The target is a Sel1 repeat-containing protein from Pseudomonadota. The site spans several helices and nearby loops, mixing aromatic, aliphatic and charged side chains.

Target sequence: MLRRLSFCMLLLAGAVNAAPIDDALRQYDGGQYEVAAKQLAPLAEGGNAVAQERLAVMYFYGRGVPEDEDKALQWARRSADQGNLDAMYFIGNMYVFGDRLPKSVQDPDQEAARWYFEAARKGHADAEYGLGLLFLAGKGVVQDQEEAMRWIRSAADHGHAGARSFLGGPKGAGH

Starting binder, a nanobody: DVQLVESGGGLVQPGGSLRLSCAASESIARLAKLAWYRQGPGEQRELVAVIASEVFTDYADSVKGRFTISRDNAKNMVYLLMSNLRPEDTAVYYCNRFRREPWGQGTQVTVSS

Modelled complex:
Amino acid sequence: MLRRLSFCMLLLAGAVNAAPIDDALRQYDGGQYEVAAKQLAPLAEGGNAVAQERLAVMYFYGRGVPEDEDKALQWARRSADQGNLDAMYFIGNMYVFGDRLPKSVQDPDQEAARWYFEAARKGHADAEYGLGLLFLAGKGVVQDQEEAMRWIRSAADHGHAGARSFLGGPKGAGH
Amino acid sequence: DVQLVESGGGLVQPGGSLRLSCAASESIARLAKLAWYRQGPGEQRELVAVIASEVFTDYADSVKGRFTISRDNAKNMVYLLMSNLRPEDTAVYYCNRFRREPWGQGTQVTVSS
């Protein structure tokens, strides 16, 4: 619509506050998945990276929409292209857990490590932990306990509960 | 094909805990992914938790921090430990090879409101 950006300075700064995105996420968190999907779809089409990521999660798990790994990957990639670290992490998860990976992918664990690294190098705690586990196991990367522990410790420093639990016992010393 | 049989459901109070079990008809050691799904009244079946190997797990956001999936390859069992249960967790719970036919009968979990 030609309604003006100029009218809005005051209101658009509010971005408008993300109020529509907040409503959609609230519906999602409350388990109202069909409502959330209907609210998220236009926001994702409009370029909202958070909406794109959440819609990707919904397609991957079949929440409020039928399961569709292709749509999940498409939405997650659009979100990640905008720098959304949660989307980068989620793409890594799709390579770890997904069933219908692109035919060009020879080593899904390697793709997972690559995507986790992109989020992890910017401090994304879940991705740091995931990457650390890949190094610990030698999946998608050459096994390296020192590298694994560096990432796991970083995840713990950034508040990752699983990483803190991992480090709380003597198991971090060995294999 | 492997058969997966769910058990351990029941009636529980809000805030309570419950452990679901899934017995496999043959060795699960070679199965890369195992999962729990649930279907609430009038809803579609949704993924709750997935485990790849014994270490990599992921969860629905609504259950993170409250549910734990695990597997015991020696006993051919998959488990879902559910804590701090809420009425919205009421559903039939299914164990599955992650998006694979056939589905079992599931086990009913009812959290009283």

Structures and binding changes alike come from computer prediction, and none is measured. Numbering is sequential along each chain, with no antibody scheme. Residues belong to the nanobody unless marked as the target's.

## Mutant 1

Which direction does binding move when the starting design receives K33R/F56L/D58N/F98I?

Prediction: Downward. All four original side chains touch the target, including K33, which pairs with target D99, and D58, which hydrogen-bonds to target Y61. The mutant cannot be placed reliably, and no single mutation can be blamed. The starting design remains the current lead.

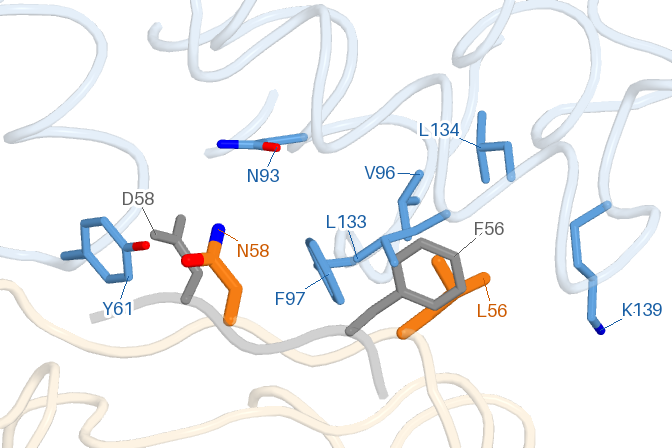
F56L and D58N near target Y61, F97 and L133, with old side chains gray, new ones orange and target residues blue. Dashes in these pictures mark polar contacts in a single prediction; the description keeps to bonds found in a majority of the models.

## Mutant 2

Is there any binding penalty from I28L/F56L/D58I/Y59R?

Prediction: None; it is a large bonus. In CDR2, I58 trades aspartate's hydrogen bond for packing between target F60 and F97, plausibly a better match for those rings. L56 keeps target L133 and exchanges target V96 and L134 for F97 and K139. R59 and framework L47 gain backbone hydrogen bonds to target Y61, while position 28 makes no lasting contact. The credit cannot be divided, and all four mutations carry forward.

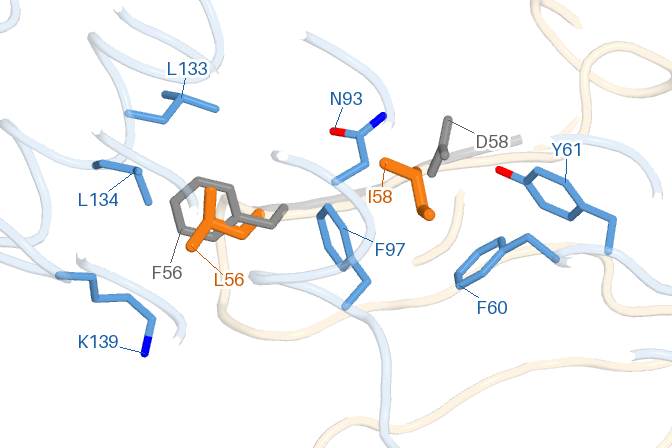
F56L and D58I near target F60, Y61, F97 and L133.

## Mutant 3

Does L56M/T57P/F98I/R100G favor binding or disfavor it?

Prediction: It strongly disfavors it, and no dependable complex emerges. Glycine cannot keep R100's salt bridge to target D99, and proline may distort CDR2, but neither effect is isolated.

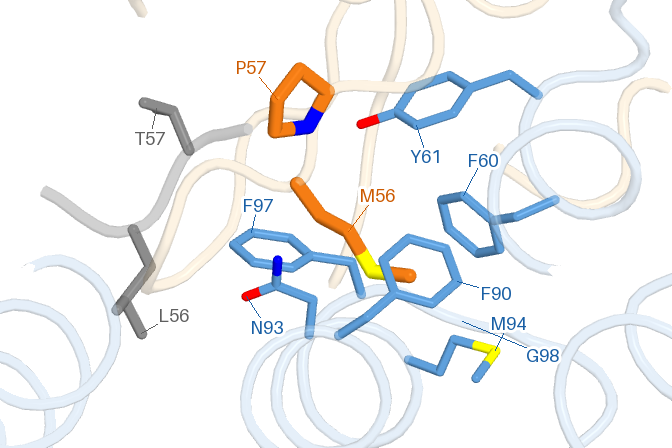
L56M and T57P, overlaid on the earlier design's pose, near target F60, Y61 and F97.

## Mutant 4

Which binds more strongly, V55L/T57Y or the current lead?

Prediction: The mutant, by far, so both mutations are kept. V55 only grazes target L133, whereas the longer leucine packs against target L133 and F166. Position 57 just brushes target F97 before and after. The added hydrophobic contact is a likely contributor, though tyrosine may help indirectly.

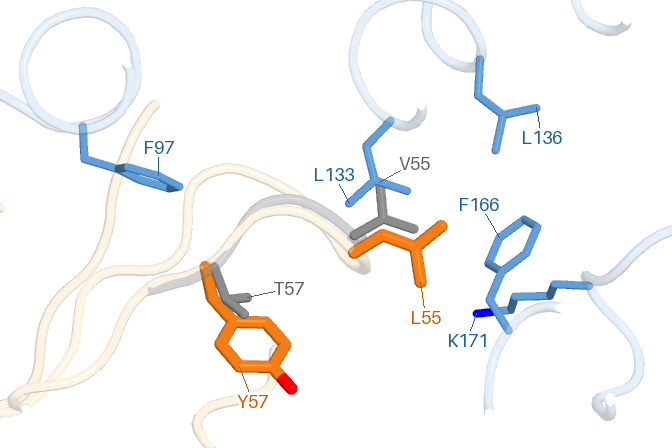
V55L and T57Y near target F97, L133 and F166.

## Mutant 5

Which way does V50L move binding?

Prediction: Sharply downward. Either side chain rests on target F97, but in the mutant E46 loses its salt bridge to target R63, and L47 loses its packing on target F60 and backbone bond to target Y61. The extra bulk may lever the framework away.

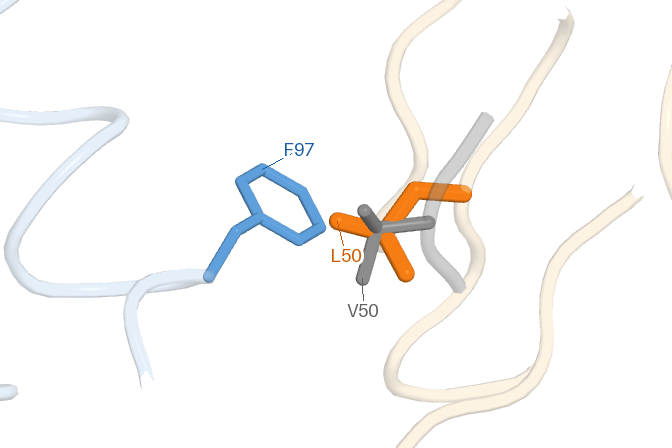
V50L beside target F97.

## Mutant 6

Does A52D/L56Y/Y57H/R59G carry a binding penalty?

Prediction: Yes, a heavy one. A52 and L56 both lie against target F97 in the current lead, so a charge and a larger ring may fit poorly there. The mutant's placement is too uncertain to confirm this.

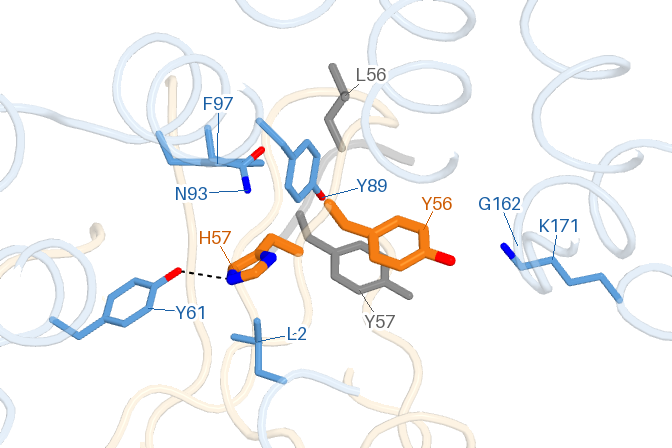
L56Y and Y57H with target Y61, N93 and F97.

## Mutant 7

Is L55I favorable or unfavorable for binding?

Prediction: Neither, it seems, and L55 stays. Isoleucine only skims target L133 and L136, where leucine packs against target L133 and F166. That close packing is apparently dispensable here.

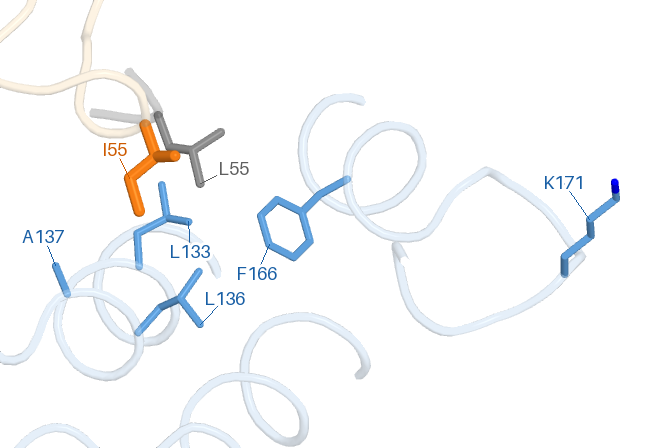
L55I near target L133, L136 and F166.

## Mutant 8

How does E54M rank against the current lead?

Prediction: The current lead binds far more strongly. E54 forms a salt bridge with target K171, while neutral methionine lies against target K139. The nanobody shifts, losing framework contacts with target F60, Y61 and R63, which suggests the charge helps orient it.

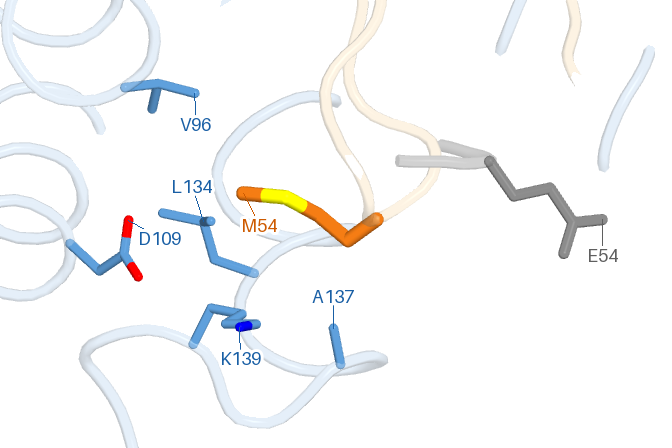
E54M near target L134, A137 and K139, with the old binder overlaid on the new pose.

## Mutant 9

Where does binding go with L56V/Y57N?

Prediction: Steeply down. L56 nestles among target F97, L133, L134 and K139, but the shorter valine scarcely reaches target F97. N57 gains a hydrogen bond to target Y61 in a different binding orientation, which apparently cannot offset the lost packing.

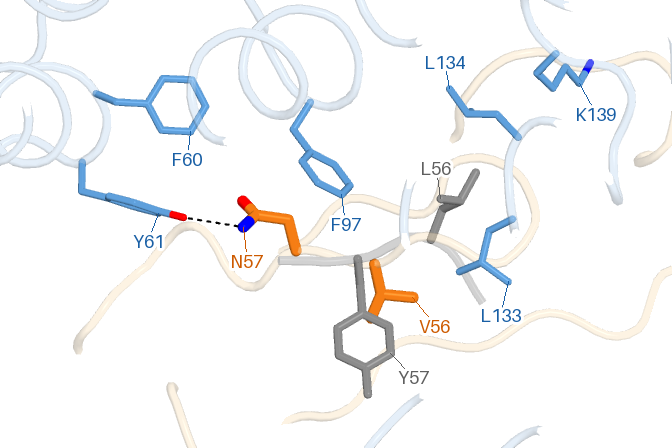
L56V and Y57N near target Y61, F97 and L133.

## Mutant 10

Is there a cost to binding from L55G/L56F?

Prediction: Yes, a large one. Glycine gives up the contacts with target L133 and F166, although F56 packs broadly, including against target V96, F97 and Y116. A looser loop or an ill-fitting ring could be responsible.

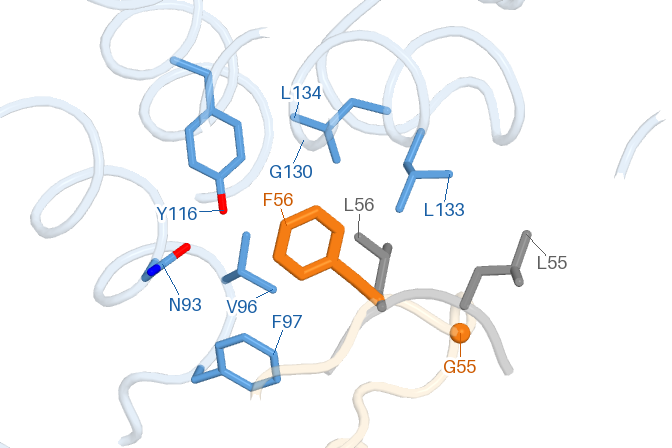
L55G and L56F near target V96, F97, Y116 and L133.

## Mutant 11

Does F98A help binding or hinder it?

Prediction: It helps, and joins the current lead. In CDR3, F98 touches target F60, F97, G98 and D99, while alanine keeps only the last. R100 loses its salt bridge to target D99, but K33 regains one, and Q44 meets target P66. Removing the ring may let these neighbors settle better.

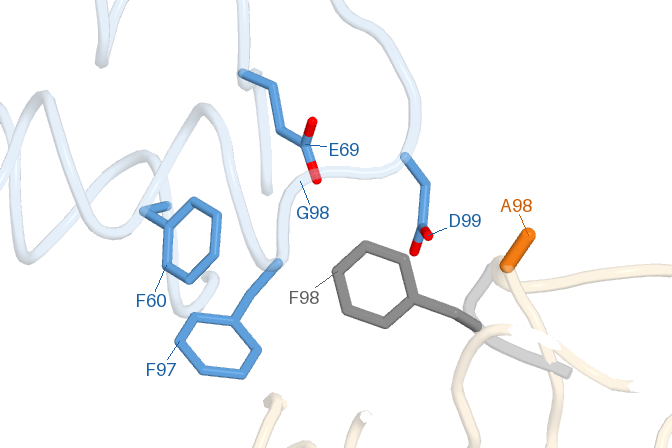
F98A near target F60, F97 and D99.

## Mutant 12

Which is the stronger binder, K33H/L55S/I58W/R59W or the current lead?

Prediction: The current lead, by a wide margin. The mutant has no trustworthy bound structure. It alters the partners of target D99, L133 and F60 at once, so lost charge, lost hydrophobic contact and crowding are all possible causes.

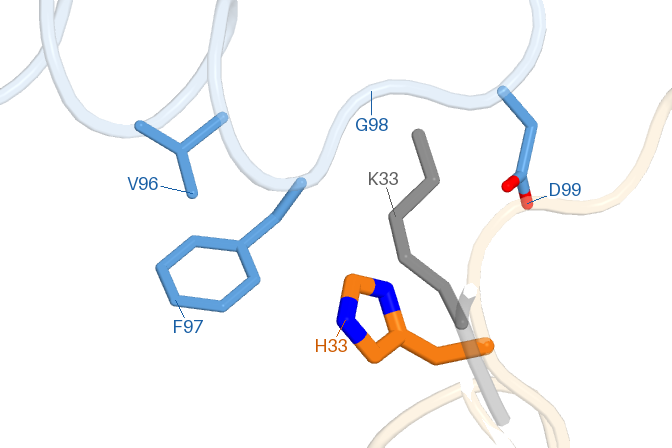
K33H near target F97, G98 and D99.

## Mutant 13

In which direction does K33H alone move binding?

Prediction: Far downward, again without a reliable complex. K33, in CDR1, lies along target F97, hydrogen-bonds to the backbone of target G98 and pairs with target D99. Histidine, shorter and mostly neutral, probably cannot do all three.

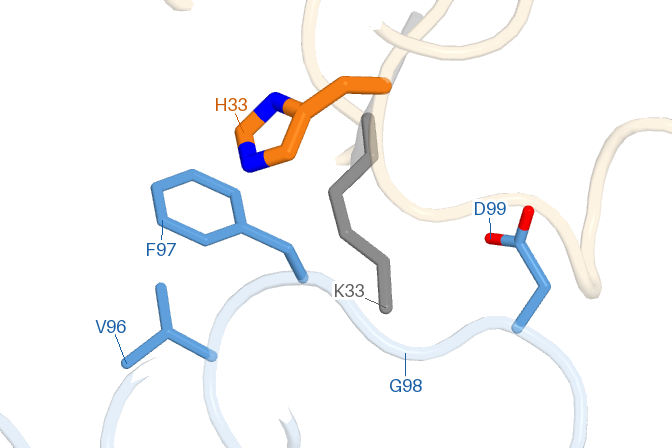
K33H beside target V96, F97, G98 and D99.

## Mutant 14

Does binding pay a price for I58A/A98I?

Prediction: Yes, a steep one. A58 keeps target F97 but no longer reaches target F60, and I98 makes only glancing contacts. K33 also loses its salt bridge. Too little bulk at 58 and too much at 98 may both matter.

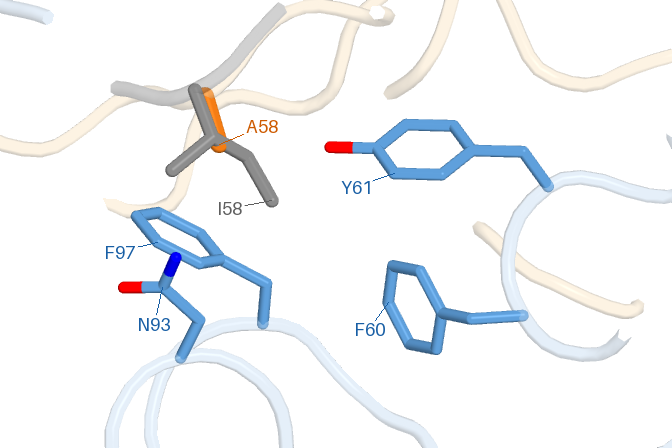
I58A near target F60, Y61 and F97.

## Mutant 15

Does I58L/A98H work for binding or against it?

Prediction: Against it. L58 leaves target F60 and packs against target Y61, N93 and F97. H98 still touches target D99, but K33's bridge to that residue breaks. Shape may count at 58, though the histidine could equally explain the drop.

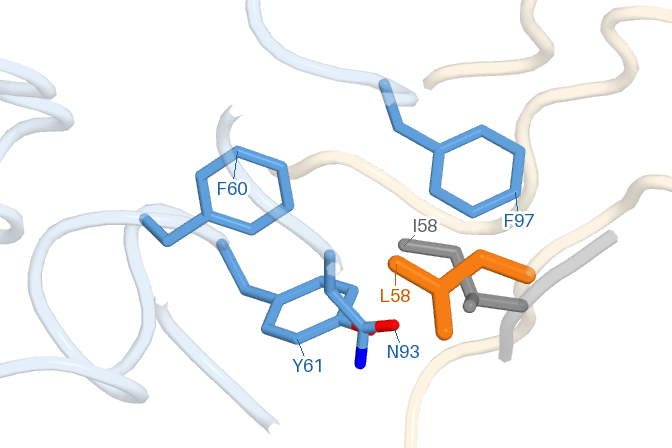
I58L near target F60, Y61, N93 and F97.

## Mutant 16

Rank Y57G against the current lead: which binds more strongly?

Prediction: The current lead, by far. Position 57 hardly touches target F97 in either design, so its own contacts do not explain this. However, L55 loses its packing and K33 its salt bridge, suggesting that glycine loosens CDR2 and unsettles the interface.

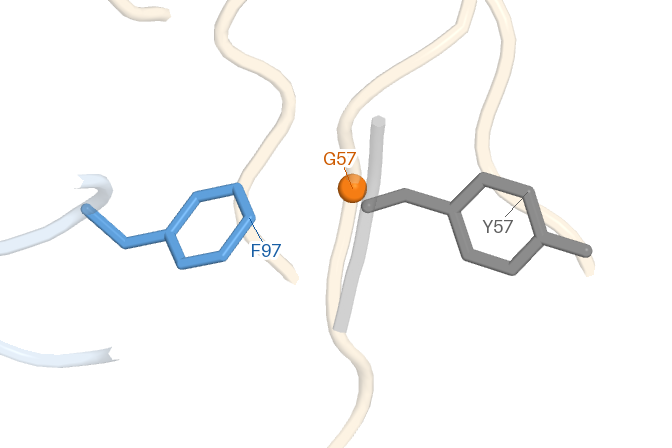
Y57G beside target F97.

## Mutant 17

Which way does binding shift with I58A/A98P?

Prediction: A long way down. A58 again misses target F60, P98 only brushes target D99, and R100 replaces K33 as that aspartate's partner. Added contacts from R99 apparently fail to compensate.

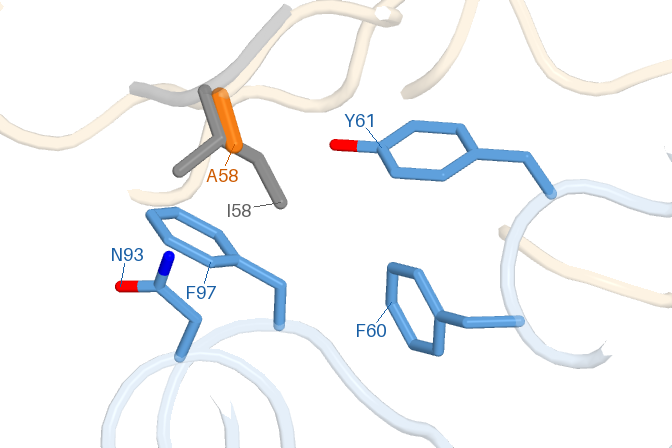
I58A with target F60, N93 and F97.

## What the target wants

The best design is mutant 11, predicted to bind far better than the start, with a confidently modelled interface. It carries I28L/V55L/F56L/T57Y/D58I/Y59R/F98A.

Final sequence: DVQLVESGGGLVQPGGSLRLSCAASESLARLAKLAWYRQGPGEQRELVAVIASELLYIRADSVKGRFTISRDNAKNMVYLLMSNLRPEDTAVYYCNRARREPWGQGTQVTVSS

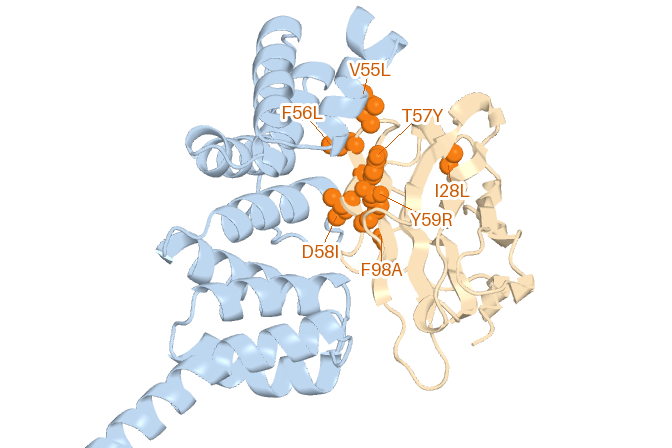
The final complex, with the target pale blue, the binder pale orange and side chains that differ from the start as orange spheres.

The predictions favor closely fitted aliphatic side chains around target F97: V50, A52, L56 and I58, the last also reaching target F60. Leucine or isoleucine suits position 55, near target L133. Tyrosine beats glycine at 57, and alanine beats phenylalanine at 98 despite touching less.

Around this core, the favored designs pair K33 with target D99, E46 and D61 with target R63, and R99 with target E67 and E69. L47 and R59 hold target Y61 through their backbones.

The clearest things to avoid are leucine at 50, histidine at 33, glycine at 57 and methionine in place of the acidic E54. Shrinking 56 or 58 is also predicted to hurt, although that evidence comes only from combined mutations.